The target is a YCII-related domain-containing protein from Ignavibacteriota.

Target sequence: MHFIIIARDFKDEKALERRMAARTEHLKNADKLREEGKLVYAAALLNEEGKMAGSIMAVNFDSEAELNETWIKNEPYVLGKVWETVEINKAAPAPVTQDRK

Starting nanobody binder, numbered sequentially along the chain: QVQLQESGGGLVQAGGSLRLSCAASGSIENVYAMGWYRQAPGKQRELVAHSAKNKPPEYADSVKGRFTISRDNAKNTVYLQMNSLKPEDTAVYYCNAFGSDDSSRWRTYWGQGTQVTVSS

Here is the predicted structure of the unmutated complex.
Amino acid sequence: MHFIIIARDFKDEKALERRMAARTEHLKNADKLREEGKLVYAAALLNEEGKMAGSIMAVNFDSEAELNETWIKNEPYVLGKVWETVEINKAAPAPVTQDRK
Amino acid sequence: QVQLQESGGGLVQAGGSLRLSCAASGSIENVYAMGWYRQAPGKQRELVAHSAKNKPPEYADSVKGRFTISRDNAKNTVYLQMNSLKPEDTAVYYCNAFGSDDSSRWRTYWGQGTQVTVSS
Repeated sequence: MHFIIIARDFKDEKALERRMAARTEHLKNADKLREEGKLVYAAALLNEEGKMAGSIMAVNFDSEAELNETWIKNEPYVLGKVWETVEINKAAPAPVTQDRK
Repeated sequence: QVQLQESGGGLVQAGGSLRLSCAASGSIENVYAMGWYRQAPGKQRELVAHSAKNKPPEYADSVKGRFTISRDNAKNTVYLQMNSLKPEDTAVYYCNAFGSDDSSRWRTYWGQGTQVTVSS
């Protein structure tokens, strides 16, 4: 099942510092999801100053319950208080974004 | 609507104890983490203690060994036991929670704060 995750960082003066502190572990977790076939796409969302202020991730999990129980609660940006909000949206990939082999 | 209600603040002499409580109420389906922050006059809000489901508690260095966070998950309530209080612990203490109201949106919620004043 395909999901689009939209997360927004906290807006306090230390938010970017916390993001940088958690980033190595976040990228390790993303690499693991990629190796498991669960991560399709990820990007940092930038604010008007070009600084990281959120995240978008396209992921595959068997259910929303699995995603909530196995990923979101262990996500370094959740544990590190980087993300203030996380939206989880069920999604259907458009054919143009799929492998054309 | 989700509301967080702090209680248990007040005036206490140095060396004394207080216990803060914070209950989450309203349309909240899932509470993953709850914590306590404090803000003294002229200072930025700082983490005091944090409890996430299935993770060890996290504490600021300045309160380690003196403060204990605990939760009652059935009541969506978090507690902060504050022992050996010092004048520098004087601040407004804020509860927060990271939770979901419909399983598709996780948010951080904040309480209104409770004053703790430690006199020497």

All structures and outcomes here are computed predictions, not measurements, and real binding may differ.

## Round 1: Y32→D

Problem: How does the binder fare with the replacement Y32→D in CDR1?

Solution: It underperforms the starting design in silico. An aromatic ring gives way to a short acid, but neither design is placed reliably on the target, so contacts cannot explain the result. The start remains the incumbent, the best design so far.

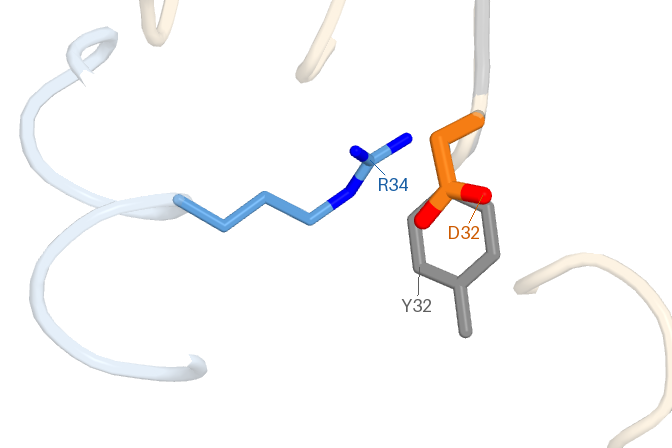
Y32→D near target R34, with the old binder overlaid on the new pose, the old side chain gray, the new one orange and target residues blue. The close-ups each come from a single predicted structure, whose polar contacts are dashed; the text goes by what most predictions agree on, which may be fewer bonds.

## Round 2: S103→F and S104→N

Problem: What follows from S103→F and S104→N in the binder's CDR3?

Solution: Predicted binding is weaker. Two small serines become a bulky aromatic and an amide, and the binding position stays uncertain. Neither replacement is kept.

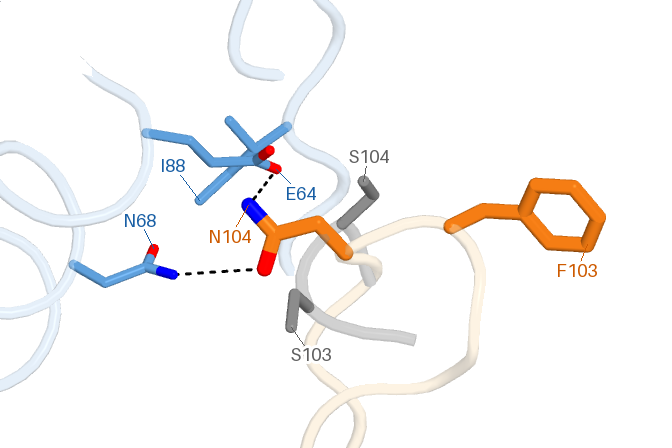
S103→F and S104→N, with target E64, N68 and I88.

## Round 3: S104→N and R107→Q

Problem: What if the binder's S104→N is paired with R107→Q, also in CDR3?

Solution: This design scores below the incumbent and is set aside. It loses a positive charge and still has no dependable interface. S104→N recurs here, but without a test on its own it cannot be blamed.

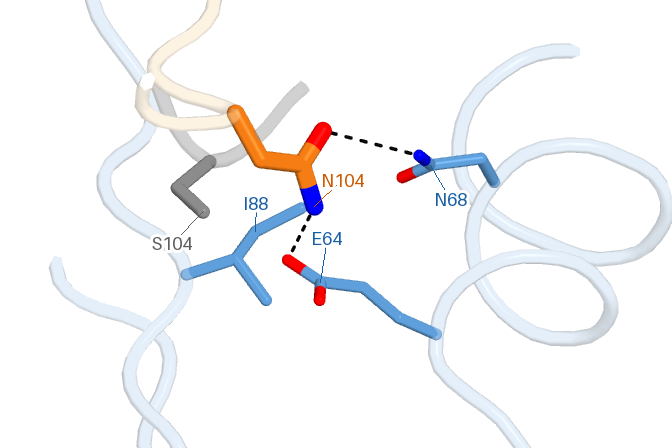
S104→N beside target E64, N68 and I88.

## Round 4: Y32→M and F98→K

Problem: How do Y32→M in the binder's CDR1 and F98→K in its CDR3 compare with the incumbent?

Solution: The pair is predicted to diminish binding and is dropped. Both rings become flexible chains, one nonpolar and one charged. With the complex unresolved, the cause is unclear.

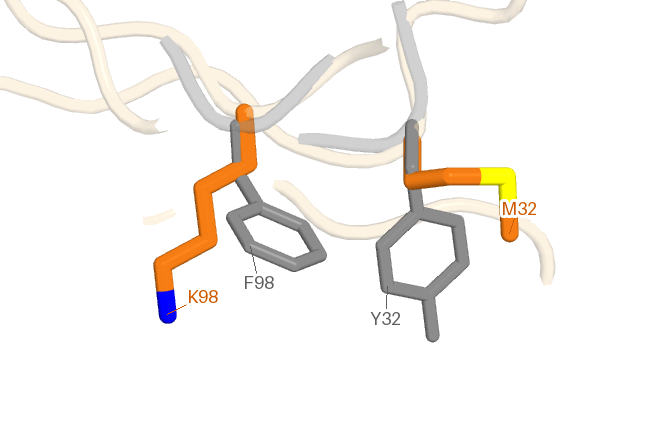
Y32→M and F98→K, with the old binder overlaid on the new pose and no target residue close enough to draw.

## Round 5: S104→K

Problem: What does S104→K do alone in the binder's CDR3?

Solution: It is predicted to be damaging, so serine stays. Lysine adds length and positive charge, but no trustworthy structure shows what it meets.

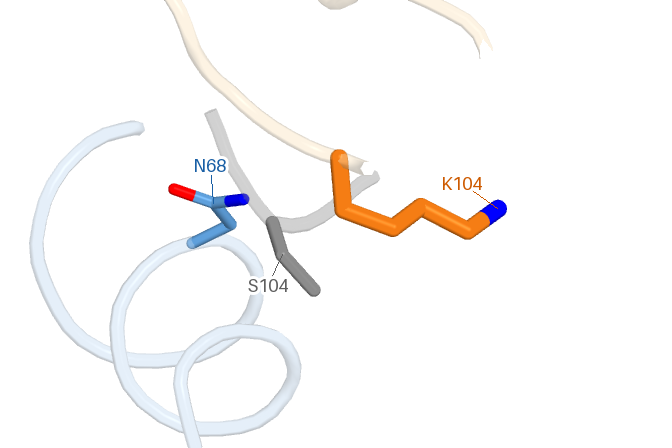
S104→K near target N68, with the old binder overlaid on the new pose.

## Round 6: F98→Y and S103→H

Problem: What is the effect of F98→Y with S103→H, both in the binder's CDR3?

Solution: The incumbent outperforms this variant in silico and stays. The added hydroxyl and imidazole can both form hydrogen bonds, yet no clear binding mode emerges.

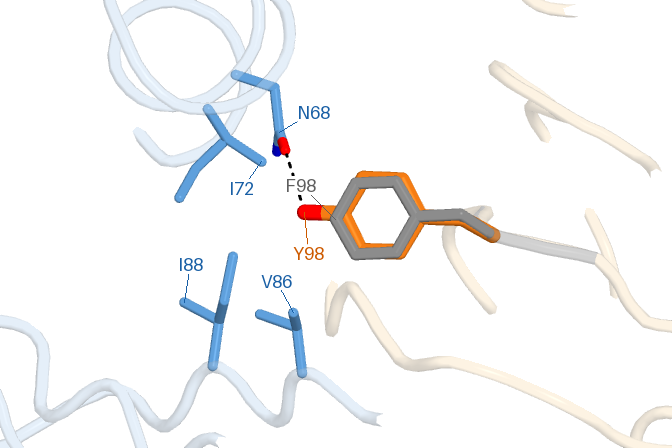
F98→Y with target N68, I72, V86 and I88, the old binder overlaid on the new pose.

## Round 7: E58→I and S104→G

Problem: How does the binder respond to E58→I in CDR2 and S104→G in CDR3?

Solution: Its predicted binding weakens, and both are discarded. One replacement swaps an acid for a hydrophobic group, while the other frees the backbone. The docking is too uncertain to say which matters.

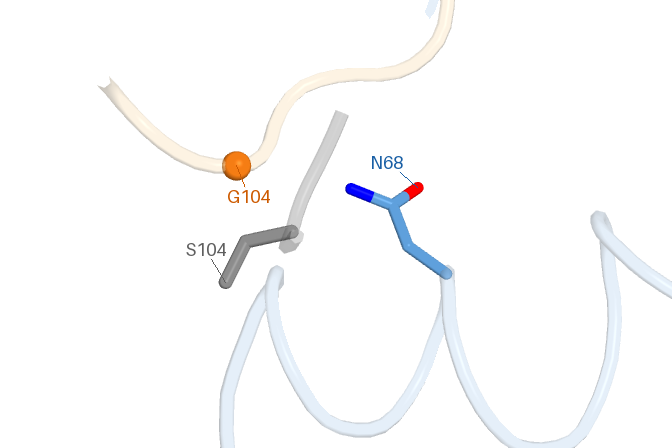
S104→G near target N68, with the old binder overlaid on the new pose.

## Round 8: H50→Q and F98→Y

Problem: What happens when H50→Q in the binder's CDR2 accompanies F98→Y in CDR3?

Solution: The combination scores below the incumbent and goes no further. Both replacements are fairly conservative, and there are no reliable contacts to account for the decline.

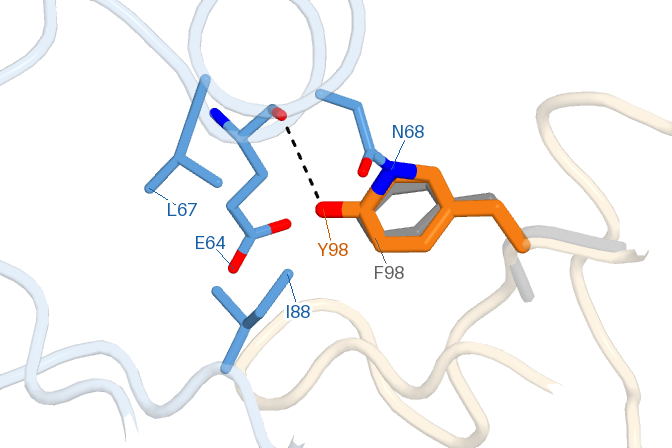
F98→Y with target E64, L67, N68 and I88, the old binder overlaid on the new pose.

## Round 9: H50→Y and F98→E

Problem: How do the same binder positions fare with H50→Y and F98→E?

Solution: These replacements are predicted to be damaging and are not retained. CDR2 gains a larger ring and CDR3 trades a ring for an acid, while the binder's placement remains in doubt.

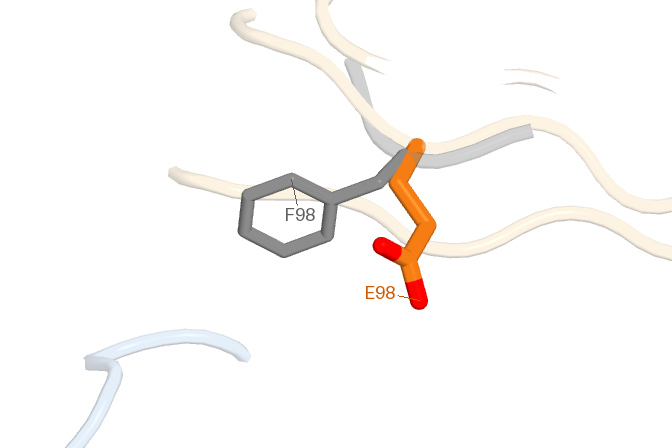
F98→E, with the old binder overlaid on the new pose and no target residue within drawing range.

## Round 10: F98→H and S104→Q

Problem: What comes of F98→H and S104→Q in the binder's CDR3?

Solution: The variant underperforms in silico, leaving the incumbent in place. A more polar ring and a longer polar side chain yield no credible interface to interpret.

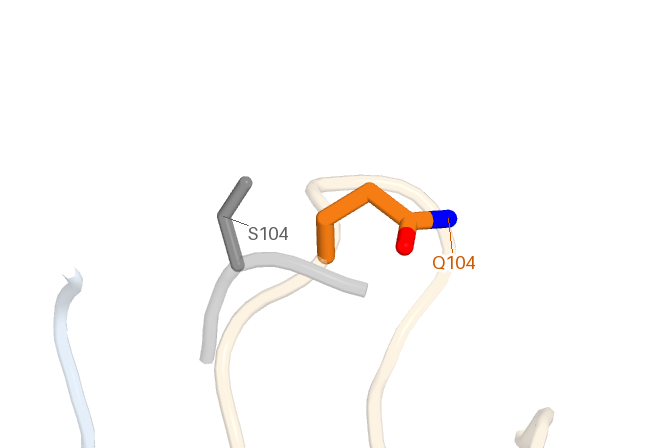
S104→Q, with the old binder overlaid on the new pose and no target residue near enough to show.

## Round 11: K55→L and W106→M

Problem: How does the binder do with K55→L in CDR2 and W106→M in CDR3?

Solution: Predicted binding is weaker, and the starting design stands. A positive charge and a large ring are removed together, with no settled complex to tell their effects apart.

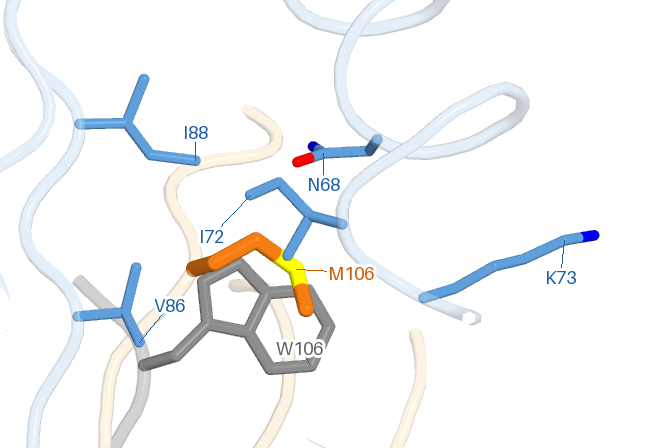
W106→M among target N68, I72, K73, V86 and I88.

## Round 12: N30→D and S100→L

Problem: What results from N30→D in the binder's CDR1 and S100→L in its CDR3?

Solution: The pair is predicted to boost binding greatly and becomes the incumbent. The binder now has a well-defined position on the target. Its D30 forms a salt bridge with target K73 on a helix, although it also lies near the like charge of target E69. Binder L100 only grazes target N68.

The salt bridge may help fix the binder's orientation, and leucine may influence the shape of CDR3. Because the replacements arrive together, neither can take the credit alone.

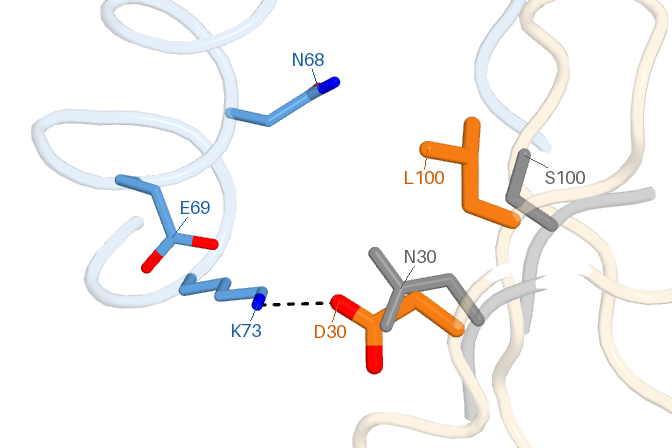
N30→D and S100→L, with target N68, E69 and K73.

## Round 13: Y32→F

Problem: With D30 and L100 in place, what does Y32→F do in the binder's CDR1?

Solution: It outperforms the incumbent in silico and is carried forward. Binder Y32 rests against target K73 and hydrogen-bonds to its backbone. F32 gives up that bond, keeps the K73 contact and also packs against target V78 and L79.

This helical patch appears to suit a nonpolar ring, with the wider packing outweighing the lost bond. The earlier aspartate and methionine both lack a ring, though they come from designs with no defined interface and say little about this patch.

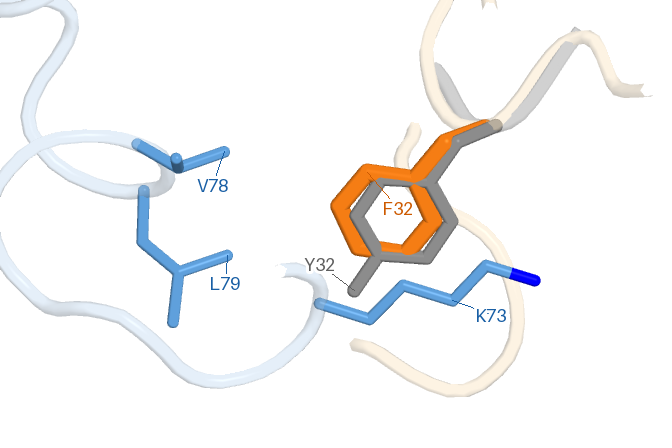
Y32→F against target K73, V78 and L79.

## Round 14: K55→H and R105→V

Problem: How do K55→H in the binder's CDR2 and R105→V in its CDR3 affect the design?

Solution: Together they are predicted to be advantageous, and both join the incumbent. Binder K55 hydrogen-bonds to target N74, whereas H55 bonds to the backbone of target K73. Both pack against target L79. Binder V105 keeps the arginine's packing against target E87 but loses its salt bridge. Elsewhere, binder H50 gains a hydrogen bond to target K81.

Histidine may sit more comfortably than lysine near the target's positive K73, and valine's branched shape may suit an extended backbone beside the target strand. Neither idea is tested separately, but the salt bridge to E87 seems dispensable in this combination.

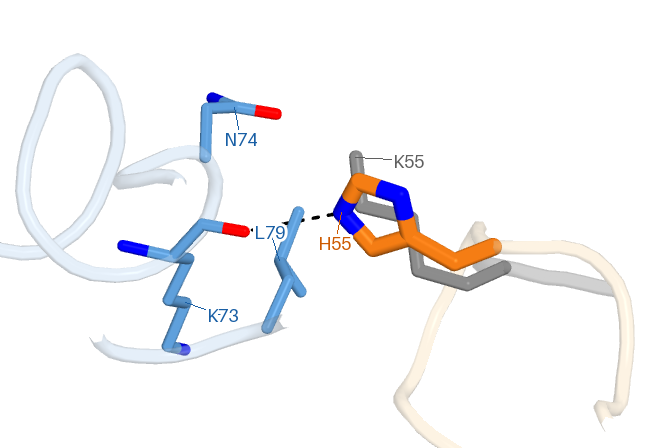
K55→H beside target K73, N74 and L79.

## Round 15: L100→K and W106→F

Problem: What is the outcome of L100→K and W106→F in the binder's CDR3?

Solution: The design scores below the incumbent, so neither is adopted. Binder K100 forms a salt bridge with target E64, where leucine merely brushes target N68. Binder F106 keeps tryptophan's packing against target N68, I72, K73 and V86 and its backbone hydrogen bond with V86, and it also reaches I88. However, it lacks the ring NH and loses the hydrogen bond to N68. Binder T108 also stops packing against target E84.

These losses may outweigh the new contacts, although the cost cannot be assigned to either replacement. An added salt bridge does not guarantee a better design.

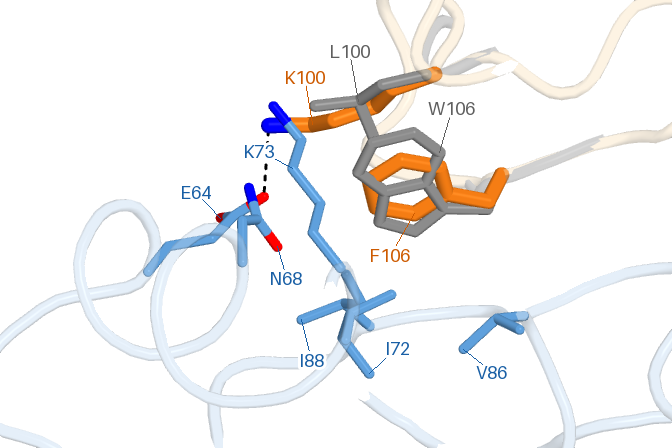
L100→K and W106→F, with target E64, N68, I72, K73, V86 and I88.

## Round 16: W106→N

Problem: What does W106→N do on its own in the binder's CDR3?

Solution: Predicted binding is far weaker, and tryptophan stays. Binder N106 retains both the hydrogen bond to target N68 and the backbone bond with V86, but the packing against N68, I72, K73 and V86 disappears. Binder framework residue Q44 gains packing against target E13, which does not compensate.

The likely lesson is that this site between helix and strand needs filling, and hydrogen bonds alone are not enough. Tryptophan offers both bulk and a side-chain donor, whereas phenylalanine, methionine and asparagine each lack at least one.

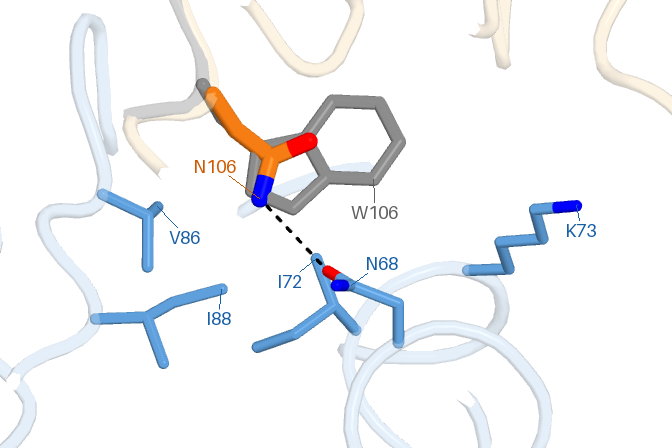
W106→N with target N68, I72, K73, V86 and I88.

## What the predictions favor

The best design overall comes from round 14. It carries N30→D, Y32→F, K55→H, S100→L and R105→V, and it far outperforms the start in silico, with a confidently modelled interface.

Final sequence: QVQLQESGGGLVQAGGSLRLSCAASGSIEDVFAMGWYRQAPGKQRELVAHSAKNHPPEYADSVKGRFTISRDNAKNTVYLQMNSLKPEDTAVYYCNAFGLDDSSVWRTYWGQGTQVTVSS

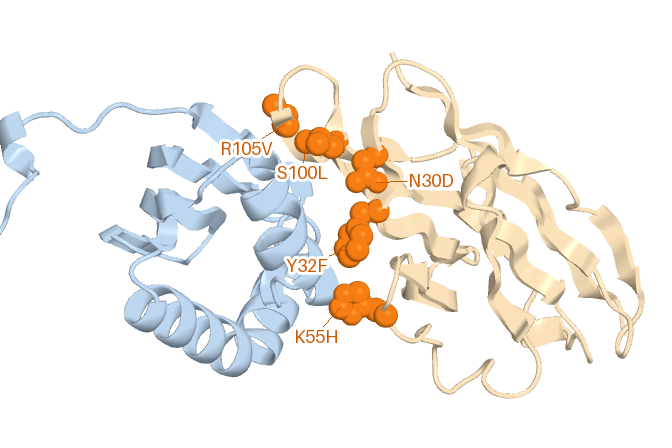
The final complex, with the target pale blue, the binder pale orange and side chains that differ from the start as orange spheres.

The predictions favor a CDR3 that runs along the target's strand, with backbone hydrogen bonds from binder S104, W106 and T108 to target I88, V86 and E84, respectively. Tryptophan at binder 106 has the clearest support, packing between helix and strand while bonding to target N68. Around it, small side chains fit: S104 bonds to target E64, V105 rests on E87, and T108 packs against F10 and E84.

On the target's helical patch, the modelled preference is for nonpolar rings, with binder F32 against K73, V78 and L79, and F98 against V78. Binder H55 adds packing on L79 and a bond to the K73 backbone. The target's lysines pair with acids, K73 with binder D30 and K81 with binder E58. Binder H50 and L47 also contact K81, and Q44 bonds to target E13. Most of these positions are not tested singly, and L100 is retained with little direct contact.

The predictions argue against a small polar residue at binder 106, against restoring the hydroxyl at 32, and against gaining a salt bridge at the expense of existing packing and hydrogen bonds.